# Minibinder against the Enterobacterales ubiquinol-cytochrome C reductase

The target was ubiquinol-cytochrome C reductase from Enterobacterales, possibly a single domain of it. Everything said here about structure or binding comes from computed models, and none of it was measured.

Target sequence: MSIYNDLVRTSFPDASKERLDEIYSNSSDALSGILTGLESVGNLMFWATDNDSCNYSEEMAANDLRNIGDMLMNIMPIARALQDNSANAKDQLRTMERRAGNKLPVKDSDEQNSN

Starting design, a 74-residue minibinder: PGPDEEEERRRKRQAVRAFVLELLEFLHAVLPLSPDDRAELREIIDLASEAKDRDDSPMWKRAAQRFMALVHRL

In silico complex, binder last:
């Protein structure tokens, strides 16, 4: 349900000033590209409703296609990150299941290597 | 503009609608939308999908209007 909450970052520990500037710039550029592309998808969607859309010029179509292409380029890294997040979460679940399956009577030690 | 040309325009319109629906499904899957915005995009996609299946241009236009409103809120 809440993929936004699973992705949002509220802090960037250990990040240098240069890295924070890079994160800000990359995030701002990606957002701009996505919003521009979404508007172009809306333009295309709207013009697909009219048989008499004679005001949708070749120049407008070329620009909308470029904006959509740019948006897709910005989205692909997000899709790869989601793939990696899914795999990493699954790996953590497997680790938790091993620890639960390997639990023996409680000891007074802080064992970090279960199994 | 004969009947064959009118039918070809309809086929092209429906092909564009199919492409748009695929784009919207992809965006729904990958955009980090808030829960409310994600739910709205799902409703927009369902409305547009029904509109395409029924070849209902006014219904398709309503889905388009809701999508543009969503975009402007982002």
């Amino acid at each position: 349900m809440s993929i936004y909450n699973d992705l949002v970052r509220t802090s960037f520990p250990d990040a240098s000033k240069e890295r924070l500037d890079e994160i800000y710039s990359n995030s701002s550029d990606a957002l701009s590209g996505i919003l521009t592309g979404l508007e172009s998808v809306g333009n295309l969607m709207f013009w697909a409703t009219d048989n008499d859309s004679c005001n949708y010029s070749e120049e407008m179509a070329a620009n909308d296609l470029r904006n959509i292409g740019d948006m897709l380029m910005n989205i692909m890294p997000i899709a790869r990150a989601l793939q990696d997040n899914s795999a990493n979460a699954k790996d953590q679940l497997r680790t938790m299941e091993r620890r639960a399956g390997n639990k023996l009577p409680v000891k007074d030690s802080d064992e970090q290597n279960s199994n | 503009p004969g009947p064959d040309e009118e039918e070809e325009r309809r086929r092209k319109r429906q092909a564009v609608r199919a492409f748009v629906l695929e784009l919207l499904e992809f965006l729904h899957a990958v955009l980090p939308l808030s829960p409310d915005d994600r739910a709205e995009l799902r409703e927009i996609i369902d409305l547009a999908s029904e509109a395409k299946d029924r070849d209902d241009s006014p219904m398709w236009k309503r889905a388009a209007q809701r999508f543009m409103a969503l975009v402007h809120r982002l």

The starting design placed two of its helices, helix 1 and helix 3, against a largely helical face of the target. On helix 1, the binder's Val16 and Val20 packed on the target's Leu44, while Leu27 reached the target's Leu38 and Met71. On helix 3, the binder's Trp60 covered the target's Met45, Ala48 and Thr49, and Phe67 lay against Leu38, Val41, Gly42 and Met45. Helix 2 contributed little beyond Pro35, which touched the target's Ser2. In what follows, the working design is the best version so far, and each mutant was built from it and compared with it.

## Helix 3 over the target's Leu38 and Met45

Binding to the target was what was examined for the Phe67Tyr mutant, and the result was a large predicted gain over the working design. Residue 67 sits on the binder's helix 3. Tyrosine kept all of phenylalanine's packing on the target's Leu38, Val41, Gly42 and Met45, and its side chain added a hydrogen bond to the backbone of Leu38. The likely reason is that tyrosine pairs an aromatic ring with a polar group. Tyr67 was carried forward.

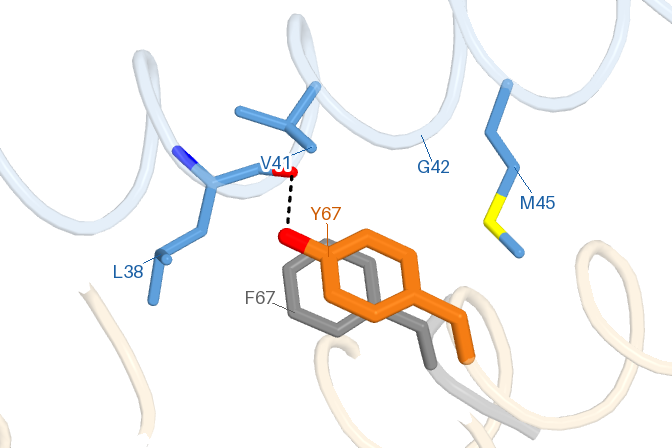
Close-up of Phe67Tyr, with the old side chain in gray, the new one in orange and the target's Leu38, Val41, Gly42 and Met45 in blue. The close-ups each come from a single predicted structure, whose polar contacts are dashed; the description keeps to bonds found in a majority of the models.

## Helix 1 and the loop after it

The binder bearing Leu23Ala on helix 1 and Ile44Glu on helix 2 was predicted to underperform the working design by a wide margin. Leu23 had packed on the target's Ile68, while Ile44 had no steady contact. The model of the mutant gave no arrangement that could be trusted, so new contacts cannot be described. Alanine's smaller side chain may have left Ile68 poorly covered, but the two edits were not separated. Both were dropped.

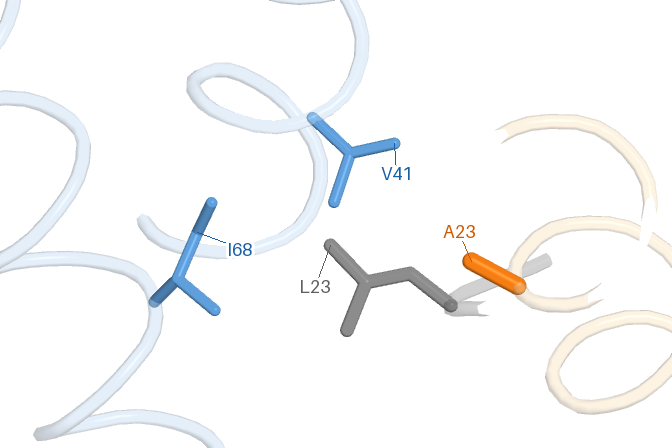
Close-up of Leu23Ala with the target's Val41 and Ile68.

The entry for Leu23Phe on helix 1 with Leu31Glu in the following loop listed its predicted effect on binding as strongly unfavorable. In the working design, the binder's Leu23 packed on the target's Ile68 and Leu31 on the target's Leu38. No reliable pose emerged for the mutant. Putting a charge beside greasy Leu38 is a plausible problem, though the larger ring at 23 could equally have contributed. The working design stayed as it was.

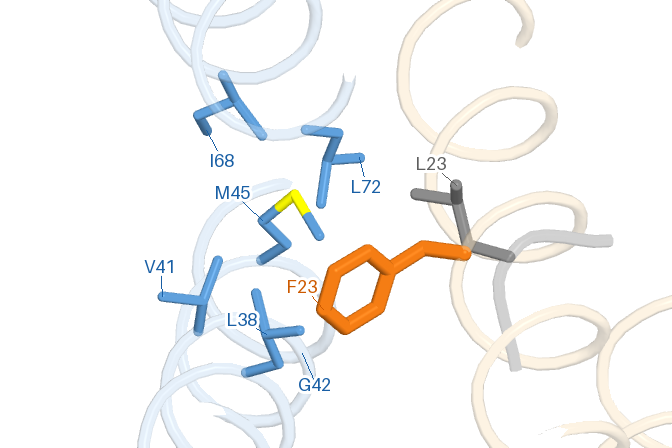
Close-up of Leu23Phe with the target's Leu38, Val41, Gly42, Met45, Ile68 and Leu72.

Leu24Ala on helix 1, together with Ala63Ser on helix 3, left the binder a much weaker one by prediction. Leu24 had packed on the target's Met45, and Ala63 had only grazed that same residue. The mutant's placement was too uncertain to read. Loss of leucine's bulk against Met45 may have mattered, but the small polar change at 63 came with it, so neither edit can be blamed alone. Neither was kept.

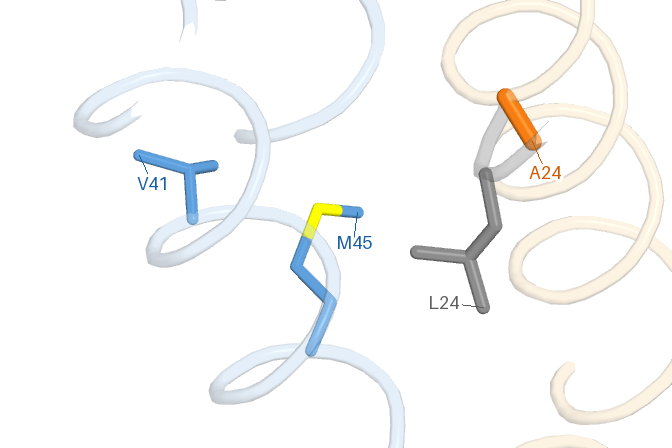
Close-up of Leu24Ala with the target's Val41 and Met45.

Here's my read on Val30Asn, near the end of helix 1, combined with Pro32Arg in the loop: probably a large loss in predicted affinity. The binder's Val30 had packed on the target's Ile75, and Pro32 had lightly touched the target's Ile3. The model did not settle on a dependable pose. Both replacements put polar side chains near hydrophobic target residues, which may explain the drop without showing which edit caused it. The working design was unchanged.

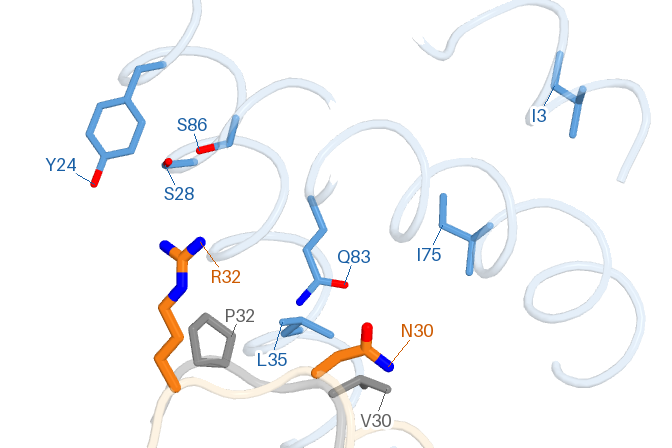
Close-up of Pro32Arg and Val30Asn with the target's Ile3, Tyr24, Ser28, Leu35, Ile75, Gln83 and Ser86.

## The patch at the target's Phe46 and Thr49

Lys61Asp and Ala63Gly, both on helix 3, made predicted binding much weaker. Lys61 had packed on the target's Thr49, and Ala63 had brushed Met45. With no trustworthy pose for the mutant, its contacts remain unknown. Aspartate is shorter than lysine and carries the opposite charge, so it may have covered Thr49 less well, but glycine at 63 was also in play. Both edits were set aside.

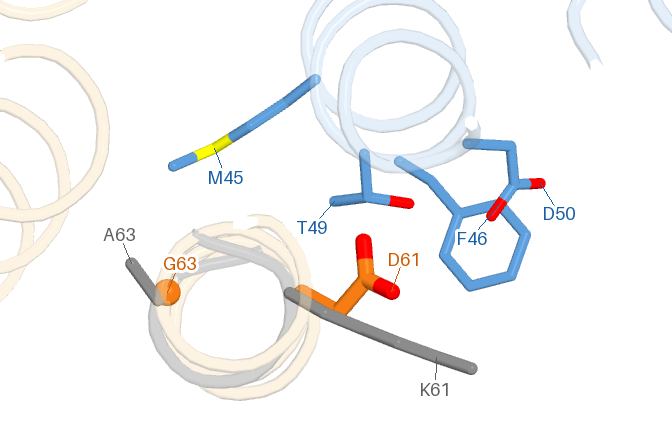
Close-up of Lys61Asp and Ala63Gly, with the mutant laid onto the earlier design's pose, beside the target's Met45, Phe46, Thr49 and Asp50.

Binding was examined next for the mutant with Lys12Glu on helix 1 and Lys61His on helix 3, and the result was a plain predicted gain over the working design. Residue 12 had no steady target contact before or after. His61 kept lysine's packing on the target's Thr49 and added packing on Phe46. An aromatic ring probably suits Phe46, although the pair was not split, so Glu12 may have helped. Both edits joined Tyr67 in the working design.

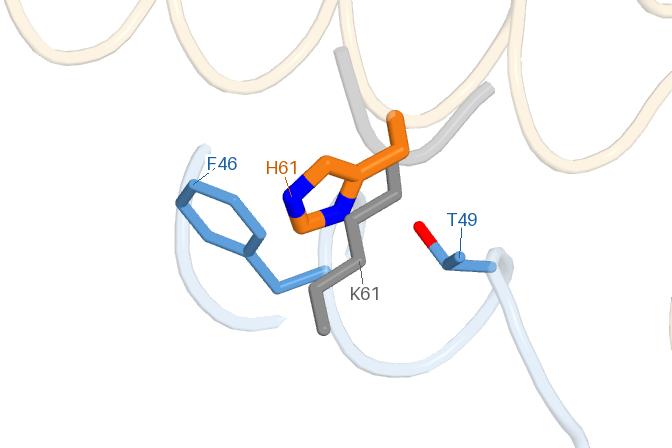
Close-up of Lys61His with the target's Phe46 and Thr49.

## The ridge from the target's Leu44 to Thr49

The binder bearing Val20Ile on helix 1 and Leu33Trp in the loop was predicted to perform about like the working design. Ile20 packed on the target's Leu44 and Met45 just as valine had, which fits a simple exchange of one greasy side chain for another. Residue 33 moved from a faint touch on the target's Ile3 to an equally faint one on Leu38. Nearby, the binder's Arg17 exchanged its hydrogen bond to the backbone of Ala48 for one to Thr49. The edits were not adopted.

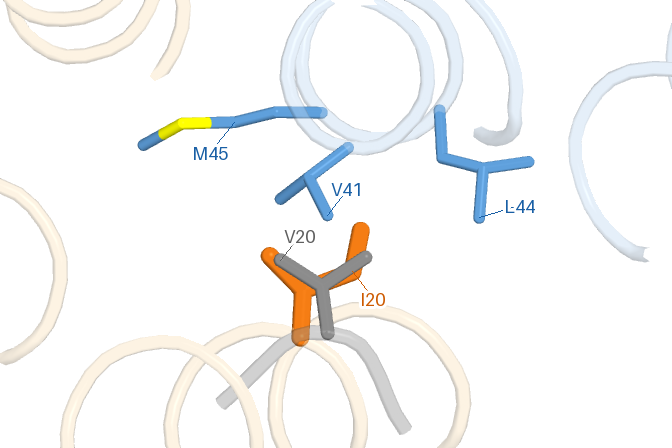
Close-up of Val20Ile with the target's Val41, Leu44 and Met45.

The entry for Ala64Arg, a single edit on helix 3, listed its predicted effect on binding as strongly unfavorable. Ala64 had packed on the target's Met45 and Phe46. Arg64 made a hydrogen bond to the target's Asn43 and packed on Phe46 and Trp47, but the whole pose shifted. The binder's Val20 lost Leu44, and Arg17 lost its hydrogen bond to the backbone of Ala48. Arginine was probably too large for a place that had held alanine, and its new contacts did not compensate. Ala64 stayed.

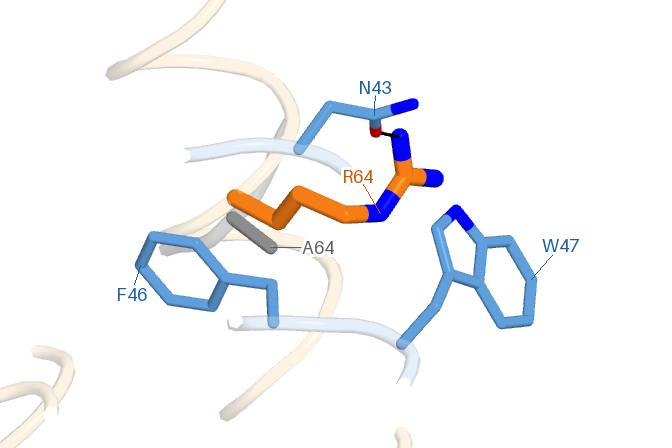
Close-up of Ala64Arg, with the old binder laid onto the new pose, beside the target's Asn43, Phe46 and Trp47.

Arg13Ser on helix 1 and Pro32Ile in the loop left the binder an equally good one, as far as the prediction could tell. Arg13 had packed on the target's Ala48; Ser13 instead used its side chain to hydrogen-bond to that residue's backbone. Ile32 packed on the target's Ile3 and Tyr4, where proline had only skimmed Ile3 and Leu7, while the binder's Phe26 lost its packing on Ile75. These exchanges may have roughly balanced. The working design was retained.

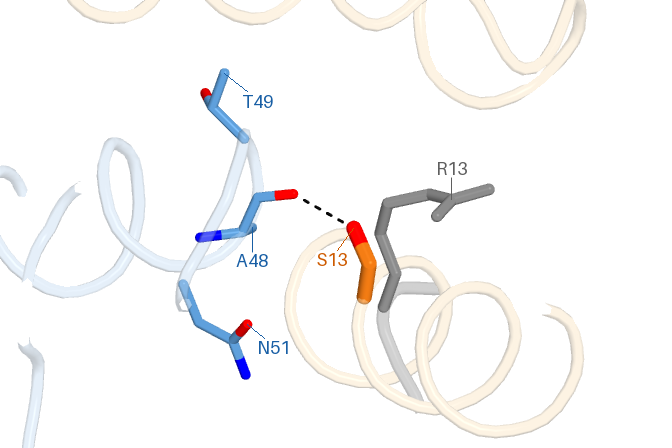
Close-up of Arg13Ser with the target's Ala48, Thr49 and Asn51.

Here's my read on Trp60Phe, on helix 3: probably no real difference in predicted affinity. Trp60 had packed on the target's Met45, Ala48 and Thr49, with a side-chain hydrogen bond to the backbone of Met45. Phe60 kept Met45 and Thr49 but lost Ala48 and the hydrogen bond. The binder's Arg17 gained packing on Ala48, which may have offset part of the loss. Trp60 remained in place.

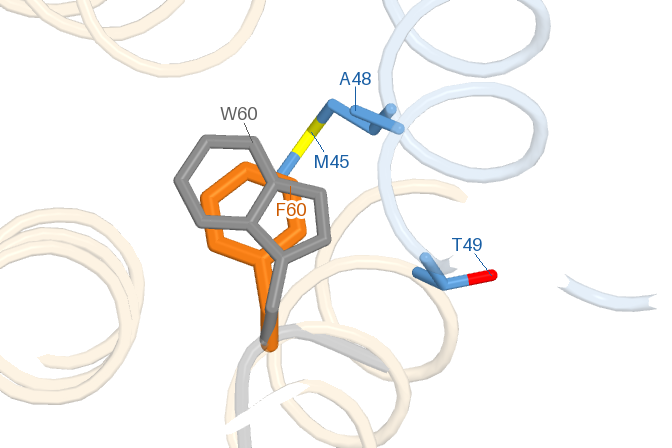
Close-up of Trp60Phe with the target's Met45, Ala48 and Thr49.

Val16Ile and Arg17Lys, neighbors on helix 1, made predicted binding no different. Ile16 held the target's Ala48 and added Trp47. Lys17 packed on Ala48 but no longer hydrogen-bonded to its backbone, and the binder's Phe26 again lost Ile75. Both edits preserved the general character of the side chain, greasy at 16 and positively charged at 17, which probably explains the tolerance. Neither was carried forward.

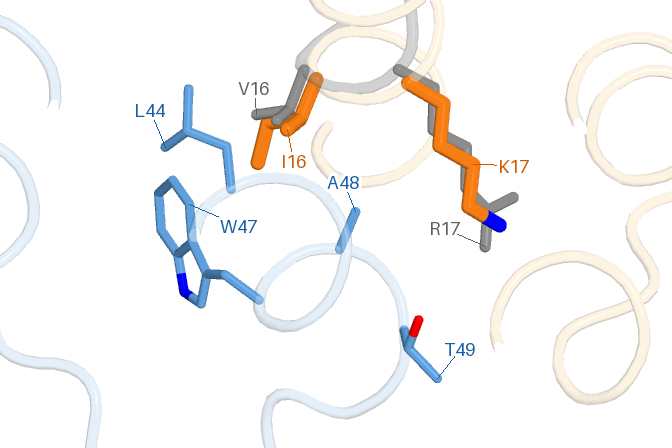
Close-up of Val16Ile and Arg17Lys with the target's Leu44, Trp47, Ala48 and Thr49.

Binding was then examined for the mutant with Arg13Ala on helix 1 and Ala64Asn on helix 3, and the result was a large predicted loss relative to the working design. Arg13 had packed on the target's Ala48, and Ala64 on Met45 and Phe46. The mutant had no pose firm enough to interpret. Asparagine is bulkier and more polar than alanine, so residue 64 is a reasonable suspect, but the pair leaves that unproven. Both edits were rejected.

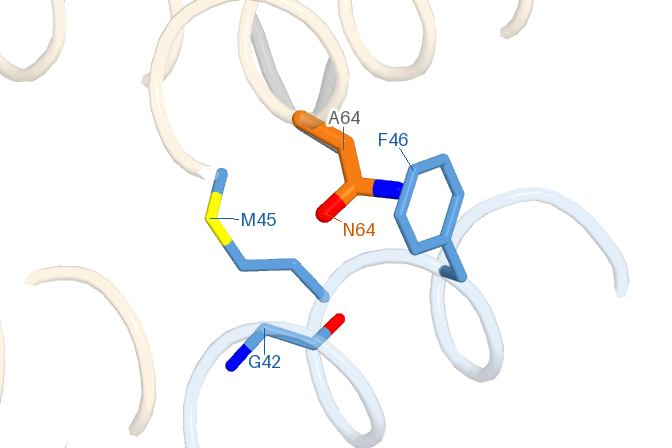
Close-up of Ala64Asn, with the mutant laid onto the earlier design's pose, beside the target's Gly42, Met45 and Phe46.

## The greasy center, from the target's Leu38 to Ile75

The binder bearing Leu24Ile on helix 1 and Tyr67Trp on helix 3 was predicted to perform like the working design. Ile24 gave up leucine's packing on the target's Met45 for a slight touch on Val41. Trp67 kept the side-chain hydrogen bond to the backbone of Leu38 and the packing on Leu38, Val41 and Met45, losing only Gly42. Tryptophan, like tyrosine, offers both a ring and a polar group, which may be why it was tolerated. Leu24 and Tyr67 stayed.

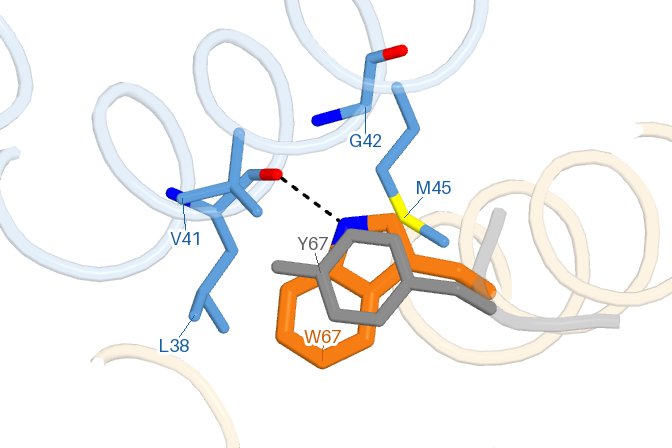
Close-up of Tyr67Trp with the target's Leu38, Val41, Gly42 and Met45.

The entry for Leu23Ile and Val30Glu, both on helix 1, listed its predicted effect on binding as favorable, by a plain margin. Leu23 had packed on the target's Ile68; Ile23 spread lighter touches over Val41, Ile68, Met71 and Leu72. Val30 had packed on Ile75, whereas Glu30 only skimmed Ile75 and Ala79. The binder's Leu31 gained packing on Ile75, and Met68 lost Glu39. These contacts do not clearly explain the gain, nor can it be assigned to one edit. Both were carried forward.

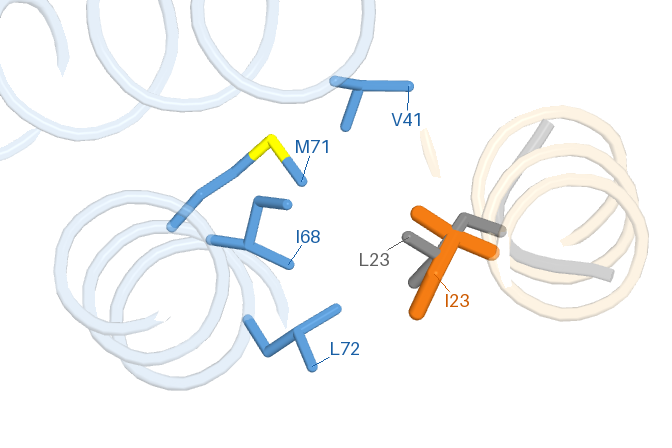
Close-up of Leu23Ile with the target's Val41, Ile68, Met71 and Leu72.

## Return to the target's Phe46, Trp47 and Thr49

His61Phe, on helix 3, left the binder an equally good one by prediction. Phe61 packed on the target's Phe46 and Thr49, exactly the residues His61 had covered. The shared aromatic character probably accounts for the similarity, and histidine's extra polarity brought no visible advantage. His61 was kept.

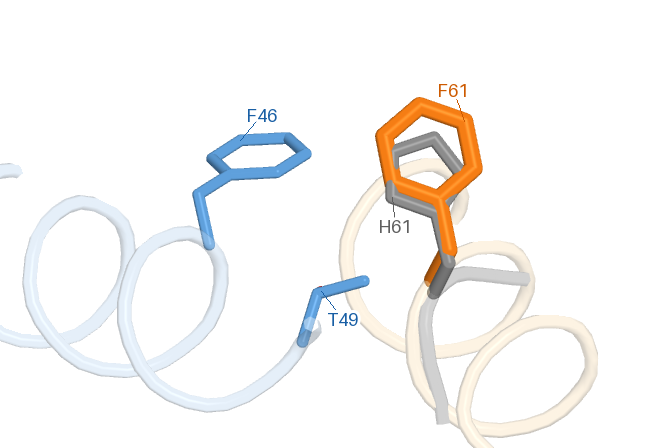
Close-up of His61Phe with the target's Phe46 and Thr49.

Here's my read on Glu12Ile with Val16Ala, both on helix 1: probably a large loss in predicted affinity. Glu12 had lightly touched the target's Trp47 and Asn51, and Val16 had packed on Trp47 and Ala48. The mutant's pose could not be trusted. Alanine offers less greasy surface than valine, a likely weakness at 16, but the change at 12 was never tested apart from it. The working design was left intact.

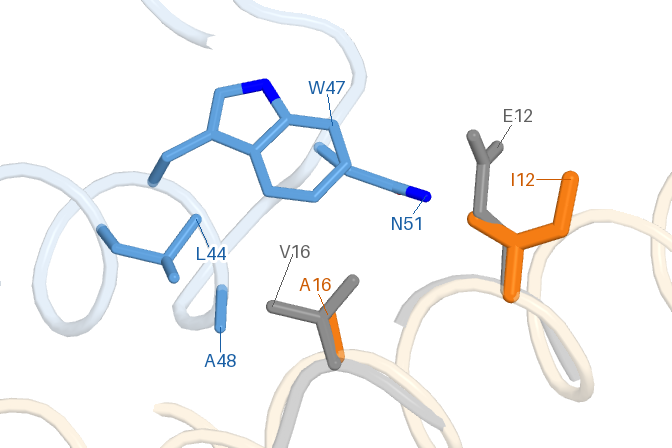
Close-up of Val16Ala and Glu12Ile, with the mutant laid onto the earlier design's pose, beside the target's Leu44, Trp47, Ala48 and Asn51.

## The best design

The best design overall carried Lys12Glu, Leu23Ile, Val30Glu, Lys61His and Phe67Tyr, and its predicted binding was far better than the starting design's. The model of its interface was confident. It also showed the binder's Arg9 in a salt bridge with the target's Asp52, and Ser57 hydrogen-bonded through its side chain to the backbone of Thr49.

Best design: PGPDEEEERRRERQAVRAFVLEILEFLHAELPLSPDDRAELREIIDLASEAKDRDDSPMWHRAAQRYMALVHRL

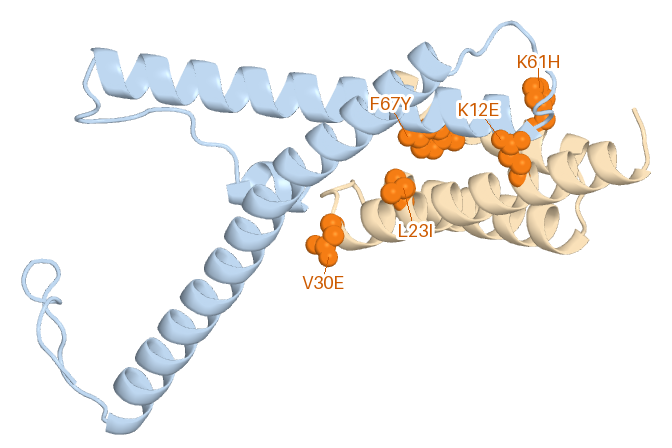
The whole complex, with the target in pale blue, the binder in pale orange and the side chains that differ from the start shown as orange spheres.

## What this target wants from a binder

The predictions favored a greasy helical face with a few well-placed polar groups. The clearest lesson was at binder position 67, over the target's Leu38, Val41 and Met45: an aromatic side chain that could also hydrogen-bond. Tyrosine clearly beat phenylalanine there, and tryptophan held level in a pair. At 61, an aromatic side chain facing the target's Phe46 and Thr49 looked best, with histidine and phenylalanine equivalent. Position 60 accepted either tryptophan or phenylalanine.

Position 64 favored small alanine. Arginine failed there on its own, and asparagine was in a losing pair. Along helix 1, valine or isoleucine served at 16 and 20, and leucine or isoleucine at 23 and 24. Alanine at 16, 23 or 24 appeared only in losing pairs, so trimming these positions looks risky rather than proven harmful. Position 17 tolerated arginine or lysine, and 13 tolerated arginine or serine.

The edge near the target's Ile75 was harder to read. Glutamate at 30 was part of a gain, yet asparagine there was part of a large loss, so polarity alone does not settle the matter. Glutamate at 31 and arginine at 32 also came only in losing pairs; keeping leucine at 31, and proline or isoleucine at 32, is the safer course by these predictions.